Engineer: The target is an archaeal PPC domain-containing protein, possibly just one domain of it: MPAKKIDSMLIKEKIPVKILTLILDEGDDVMTCIKLGMQQNNIREAKVEDIEGFLLKGAINCMEGHKYKRIEVENIELLRASGNFKFGGEDLWGNLNIFTAGRKPISGTLHKGIAKDGLTIKLKFVP

The starting design is a 77-residue minibinder: GLFERLRRLGDDELRRFFDENPAILRALKRRLDRLGDDISQEDRFYFAAFNFYMAGQSGDPEKTEHYRRAMEAILAQ

Computed backbone of the complex, before any changes:
């Protein structure tokens, strides 16, 4: 049987990543908008790339050592966020970890967040 | 119960437990969403364990370590 000669080359492949930018209106619920934005764009998994703007009001779950505290906030600037969101069927799974500005910076998971006009969230995904 | 099962698990075992038991993870999420201001050692542990898992899923090693240390501190109570 003749030997098969196999041509080969090293291929450098860059996986494309896209950004979905969500711009929220005054009074919008943050987590609802993330879910709807992903659904409307057929995105099944995304990571938080950036956040900019303010919460009109909300609550943040914080843990320091053995202590748990839910901190209510109003008119607070969000400096950065992280999180990974995935659909399992029709349910969106994930948490939004946030870091705030203000007199006393707060770091924790978003329990409830109501956007001030113009709150912007960027989600990174692979199409 | 569940608290006694989970508190004995190491980090990898806990992650595997939640990977294998998504219904339990969902139930914990619902329970944690309903927590008030005064929560038990058990619920503080569940909060830390849940967020340890979610931070690992997000690829966030600093948050993962934060909640791992929280679990240790809670159990030392």
């Amino acid at each position: 049987m003749p030997a098969k000669k196999i041509d080969s080359m090293l291929i450098k492949e860059k996986i494309p990543v896209k950004i979905l930018t969500l711009i929220l209106d005054e009074g919008d619920d943050v987590m609802t908008c993330i879910k709807l934005g992903m659904q409307q764009n057929n995105i099944r998994e995304a990571k938080v790339e950036d956040i900019e703007g303010f919460l009109l009001k909300g609550a943040i779950n914080c843990m320091e050592g053995h202590k748990y505290k839910r901190i209510e906030v109003e008119n607070i600037e969000l400096l950065r966020a992280s999180g990974n969101f995935k659909f399992g069927g029709e349910d969106l799974w994930g948490n939004l970890n946030i870091f705030t500005a203000g007199r006393k910076p707060i770091s924790g998971t978003l329990h409830k967040g109501i956007a001030k006009d113009g709150l912007t969230i960027k989600l990174k995904f692979v199409p | 119960g569940l608290f006694e099962r989970l508190r004995r698990l190491g980090d990898d075992e806990l992650r595997r437990f939640f990977d294998e038991n998504p219904a339990i993870l969902r139930a914990l999420k619902r329970r944690l969403d309903r927590l008030g201001d005064d929560i038990s050692q058990e619920d503080r542990f569940y909060f830390a364990a849940f967020n340890f898992y979610m931070a690992g899923q997000s690829g966030d090693p600093e948050k993962t370590e934060h909640y791992r240390r929280a679990m240790e501190a809670i159990l030392a109570q």

How does it sit?

Analyst: Mostly with its fourth and fifth helices against the target's strands and nearby loops. It covers target Met63, His66 and Tyr68 and reaches Trp93 and a polar stretch including Ser82 and Asn95. Every structure and outcome here comes from calculation, not experiment.

Engineer: That is our first reference, and all swaps are in the binder. Lys29 brushes target Asn95, and Met54 lies against target Gly94. Do K29F and M54H disrupt association?

Analyst: Yes, predicted association is disrupted. Phe29 only grazes target Gly94, while His54 meets target Trp93, Gly94 and Asn95. The added contacts don't explain the decline.

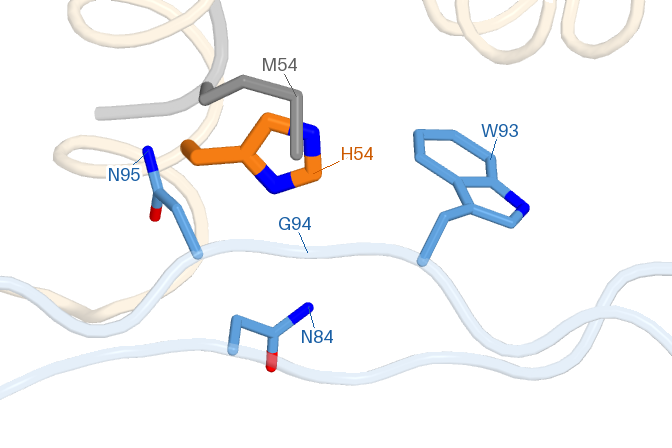
M54H beside target Trp93, Gly94 and Asn95, with the old side chain gray, the new one orange and target residues blue. Here and below, any dashes link polar atoms that lie close in one sampled model; a bond that most other predictions lack is treated as absent in the text.

Engineer: Arg44 rests on target Met63 and Tyr68 and hydrogen-bonds to the target's His66 backbone. Binder His66 bonds to the target's Met63 backbone. Do R44D and H66N favour binding or disfavour it?

Analyst: They strongly disfavour it in the model, leaving no reliable pose. Aspartate lacks arginine's reach and hydrogen-bond donors, though either swap could be responsible.

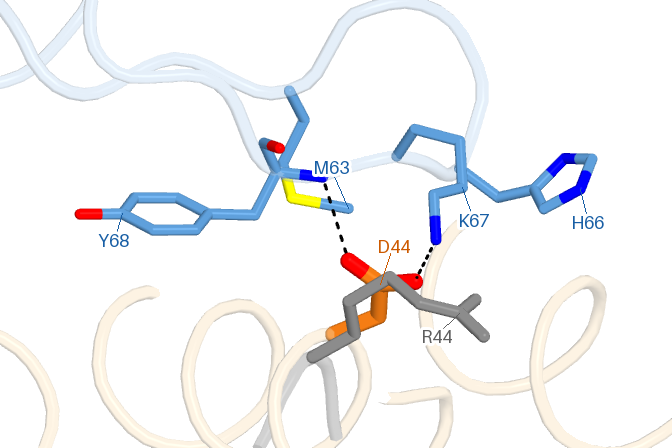
R44D near target Met63, His66 and Tyr68.

Engineer: Ala48 grazes target Met63, and Ala73 sits against target Gly65 and His66. Does the A48L, A73E variant hold on more tightly?

Analyst: Seemingly not; its predicted grip loosens sharply, and its placement is uncertain. One or both sites may lack room for a larger side chain.

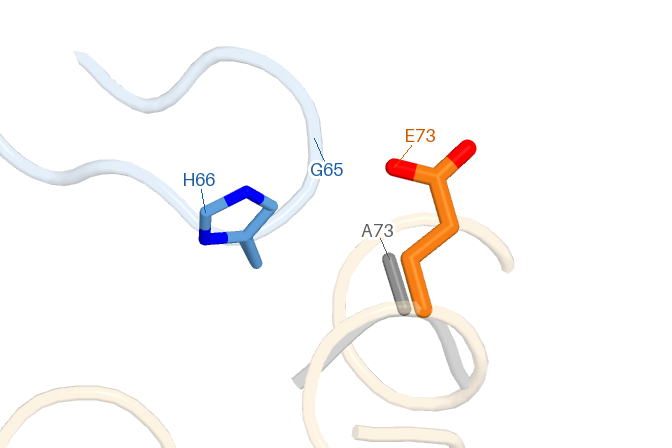
A73E overlaid on the reference pose, by target Gly65 and His66.

Engineer: Tyr67 leans on target Met63. Does Y67W disrupt association?

Analyst: Yes, severely, with no dependable pose predicted. Tryptophan's double ring is probably too bulky here, and it lacks tyrosine's hydroxyl.

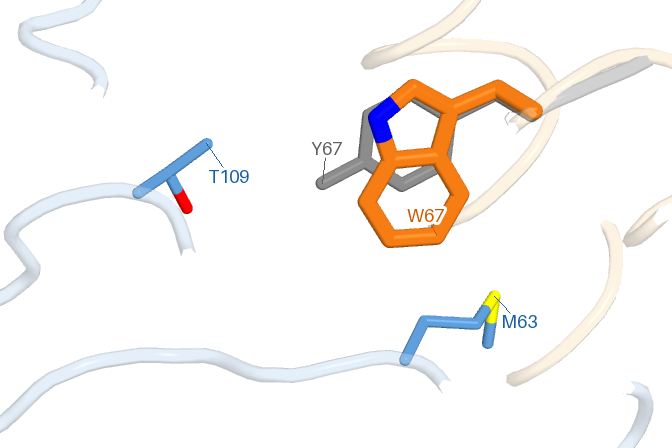
Y67W overlaid on the reference pose, by target Met63 and Thr109.

Engineer: Arg44 and Ala73 both touch target His66. Do R44Y and A73L favour binding or disfavour it?

Analyst: They heavily disfavour predicted binding, and no convincing complex emerges. Tyrosine may not reproduce arginine's backbone bond, or leucine may crowd the target's loop.

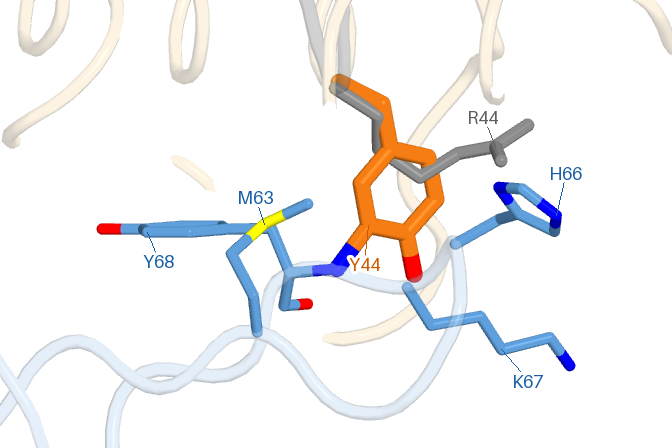
R44Y near target Met63, His66 and Tyr68.

Engineer: Arg44 and Ala48 both border target Met63. Does the R44K, A48R variant hold on more tightly?

Analyst: Seemingly not; the modelled grip is far looser, with no trustworthy pose. Keeping a positive charge at 44 doesn't suffice in this pair, though the large Arg48 could be the cause.

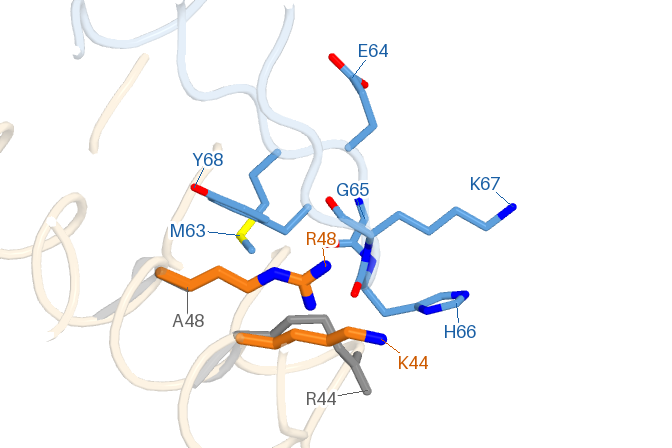
R44K and A48R overlaid on the reference pose, by target Met63, His66 and Tyr68.

Engineer: Lys29 has only that light touch on target Asn95. Does K29G disrupt association?

Analyst: No, predicted association is essentially unaffected. Gly29 makes no lasting contact, suggesting the lysine contributes little at this stage. The starting design stays the reference.

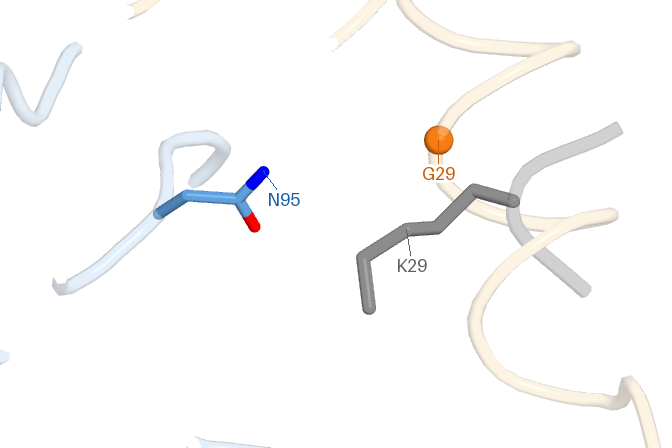
K29G near target Asn95.

Engineer: Asp60, in a loop, hydrogen-bonds to target Ser82, and Ile74 lies against target Met63 and His66. Do D60N and I74F favour binding or disfavour it?

Analyst: They greatly disfavour it in the prediction, and the pose is unresolved. Losing the negative charge or adding a bulky ring could each account for that.

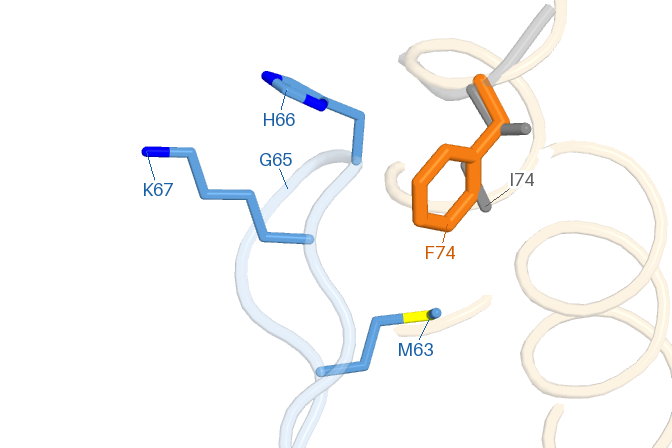
I74F overlaid on the reference pose, by target Met63 and His66.

Engineer: Leu35's backbone bonds to target Arg70, and Arg44 spans target Met63, His66 and Tyr68. Does the L35A, R44F variant hold on more tightly?

Analyst: Seemingly not; its computed grip loosens drastically, without a credible pose. Phenylalanine's ring cannot donate arginine's hydrogen bond. Every Arg44 replacement so far fares badly, but each comes with a second swap.

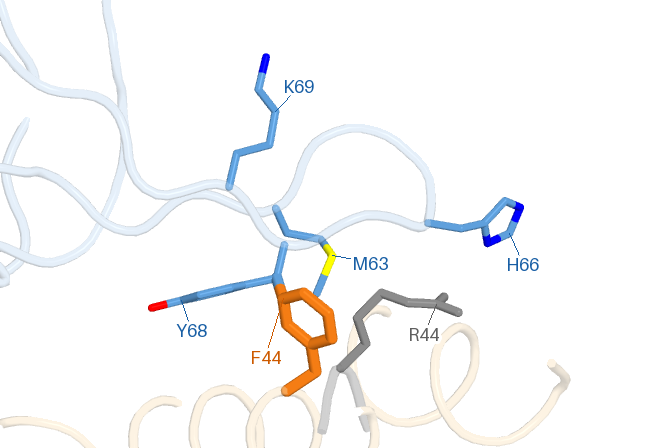
R44F near target Met63, His66 and Tyr68.

Engineer: Ala55 has no stable contact, and Lys63 hydrogen-bonds to target Ser107. Do A55S and K63M disrupt association?

Analyst: No, predicted association is promoted, and this becomes the reference. Ser55 hydrogen-bonds to target Asn97, and binder Met63 settles against that same residue. Binder Asn51 gains a bond to target Thr109, and binder Asp60 a salt bridge to target Arg80. A small hydroxyl and an uncharged chain plausibly suit this patch, but their shares can't be separated.

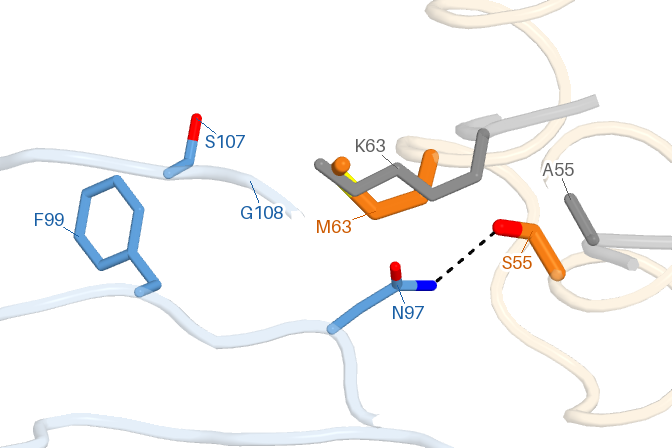
K63M and A55S by target Asn97, Phe99 and Ser107.

Engineer: Asp60 now engages both Arg80 and Ser82 on the target. Does D60H favour binding or disfavour it?

Analyst: It strongly disfavours predicted binding. His60 still touches target Ser82, but its salt bridge and hydrogen bond are gone, as are binder Asn51's bond to target Thr109 and binder Ser55's to target Asn97. The carboxylate probably anchors this polar network.

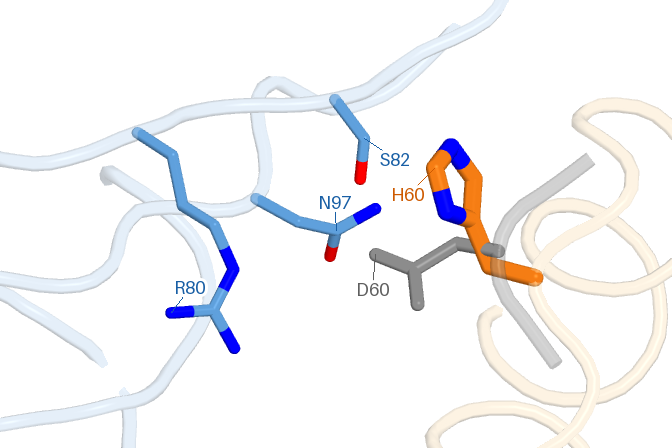
D60H by target Arg80, Ser82 and Asn97.

Engineer: Arg26 lies on target Trp93, and Gly36 skims target Tyr68. Does the R26L, G36V variant hold on more tightly?

Analyst: Seemingly not; its predicted grip stays similar, so neither swap is kept. Both new residues make much the same contacts, and binder Arg30 gains a salt bridge to target Asp91. Covering the tryptophan may not require a charge.

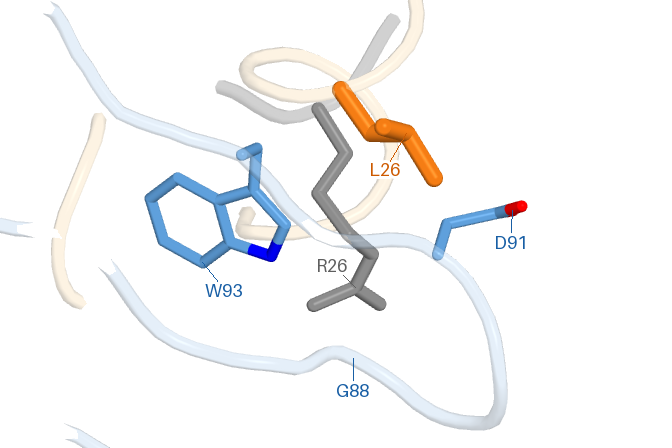
R26L by target Asp91 and Trp93.

Engineer: Ile74 touches target Met63 and His66. Does I74V disrupt association?

Analyst: No, modelled association is promoted, giving a new reference. Val74 keeps only target His66, while binder Phe50 now meets target Trp93. Trimming one carbon may let the helices seat better, which fits the poor showing of the Phe74 variant.

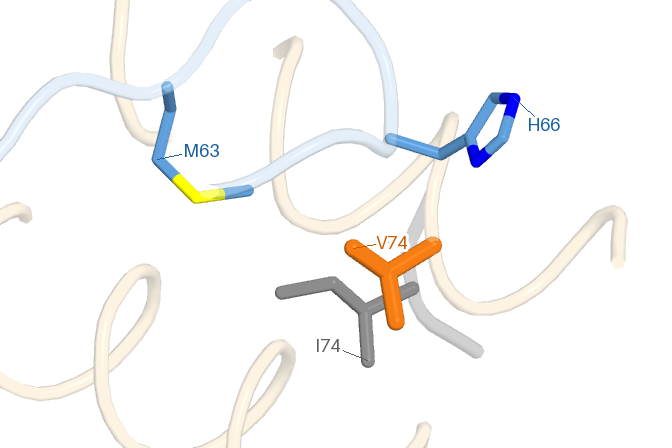
I74V by target Met63 and His66.

Engineer: With Phe50 on target Trp93, does F50Y favour binding or disfavour it?

Analyst: Neither, the prediction suggests, so phenylalanine stays. Tyr50 meets target Asn95 instead, and binder Leu25 and Met54 lose target Trp93. The hydroxyl seems to rearrange contacts without net benefit.

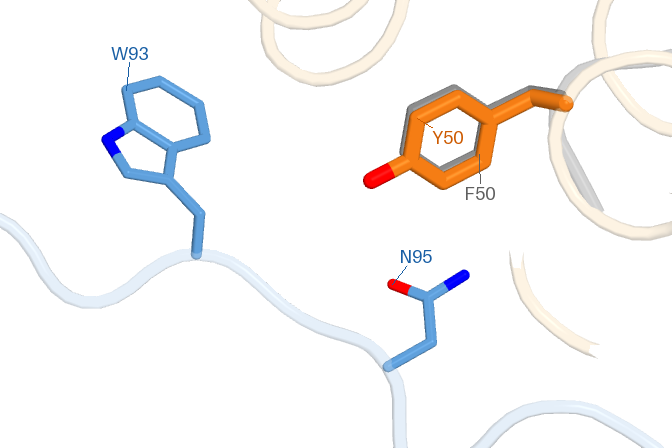
F50Y by target Trp93 and Asn95.

Engineer: Binder Met63 rests on target Asn97, and Gln77 touches and hydrogen-bonds to target His66. Does the M63E, Q77R variant hold on more tightly?

Analyst: Seemingly not; the predicted grip loosens greatly and the binder shifts. Glu63 just reaches target His111, Arg77 has no stable partner, and binder Arg26 and Phe50 leave target Trp93. Either new charge might unseat it.

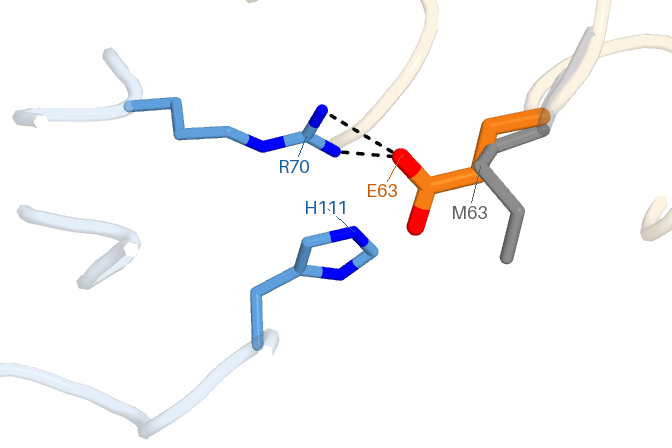
M63E near target Arg70 and His111, with the two binders superimposed.

Engineer: Ile39, in a loop, sits on target Tyr68. Does I39A disrupt association?

Analyst: No, predicted association is promoted, and the reference takes this swap. Ala39 hardly reaches target Tyr68, but binder Leu35 moves onto it, and binder Asp33 takes over Leu35's backbone bond to target Arg70. The smaller side chain probably lets the loop resettle.

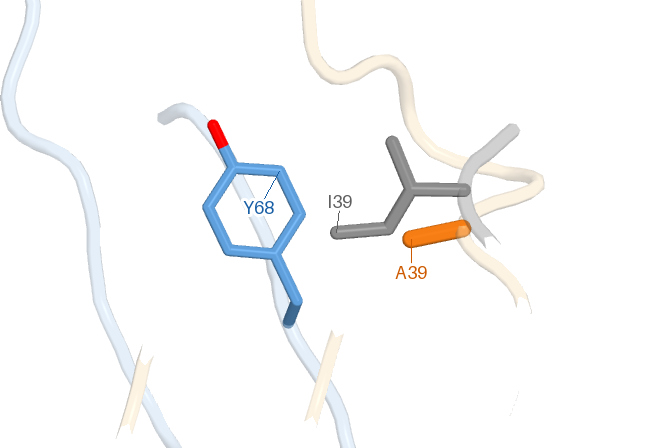
I39A by target Tyr68.

Engineer: Ala48 now has no consistent contact. Does A48E favour binding or disfavour it?

Analyst: It sharply disfavours computed binding, leaving the pose in doubt. Leucine, arginine and glutamate differ chemically, yet all accompany large losses here, so limited space is the likeliest explanation.

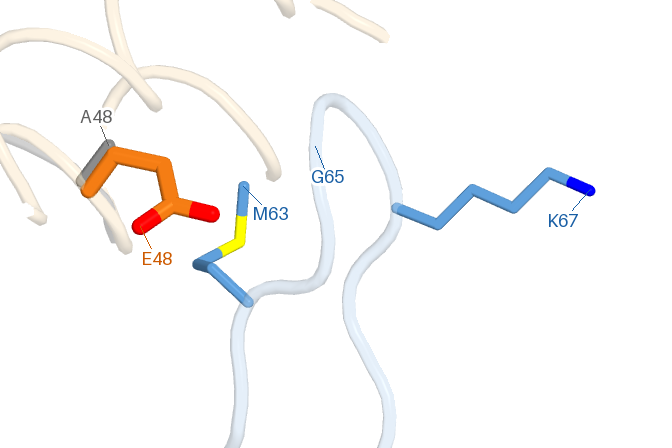
A48E overlaid on the reference pose, by target Met63, Gly65 and Lys67.

Engineer: Phe47 covers target Asn61, Met63 and Tyr68. Does the F47N variant hold on more tightly?

Analyst: Seemingly not; its predicted grip loosens. Asn47 keeps target Met63 and Tyr68 but loses Asn61. A small amide presumably covers this largely hydrophobic patch less well than a ring.

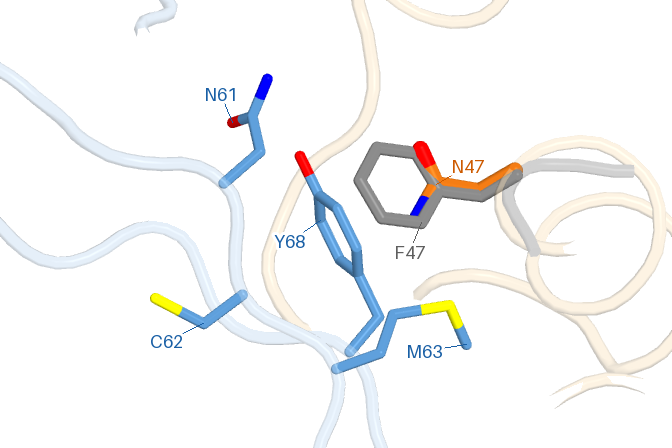
F47N by target Asn61, Met63 and Tyr68.

Engineer: Binder Met63 now lies against target Asn97 and Phe99. Does M63E alone disrupt association?

Analyst: Yes, predicted association is disrupted, though less than with Q77R alongside it earlier. Glu63 hydrogen-bonds to target Ser107, as the original lysine does, but binder Asn51 and Tyr67 lose their bonds to target Thr109. Nonpolar packing seems worth more here than that bond.

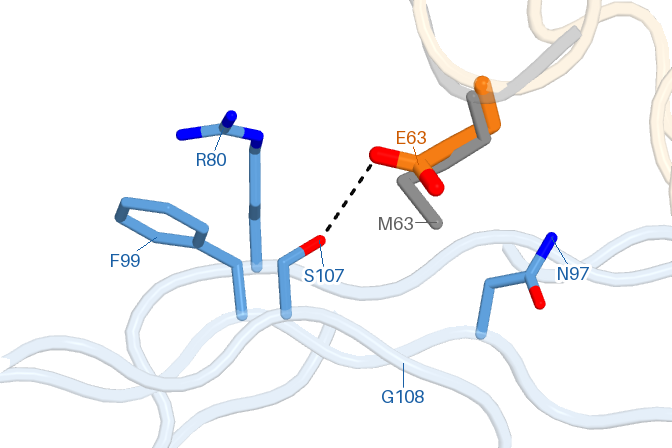
M63E by target Asn97, Phe99 and Ser107.

Engineer: Which design comes out best?

Analyst: The reference from step 16, carrying I39A, A55S, K63M and I74V. It is predicted to bind far better than the start, with a confidently modelled interface: GLFERLRRLGDDELRRFFDENPAILRALKRRLDRLGDDASQEDRFYFAAFNFYMSGQSGDPEMTEHYRRAMEAVLAQ

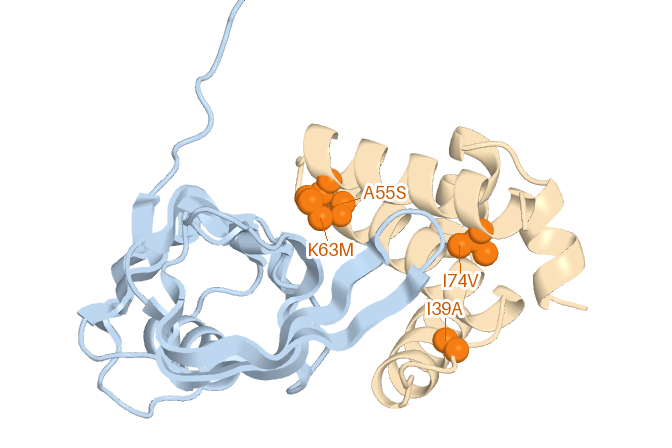
The final complex, target pale blue and binder pale orange, with side chains that differ from the start as orange spheres.

Engineer: So what does this target want from a binder?

Analyst: Around target Met63, His66 and Tyr68, the predictions favour binder Phe47 and Tyr67 for aromatic cover, and probably Arg44 for its backbone bond, although no step isolates it. They favour small side chains nearby: alanine at 39 and 48, valine at 74 and, less certainly, alanine at 73.

On the polar stretch, they favour binder Asp60 facing target Arg80 and Ser82, with binder Asn51 and Ser55 supplying hydrogen bonds and binder Met63 lying on target Asn97 and Phe99. Binder positions 26, 29 and 50, near target Trp93, look more tolerant.

The predictions argue against added bulk at binder positions 48 and 67, and perhaps 73 and 74, against glutamate at 63, and against giving up the ring at 47 or the negative charge at 60.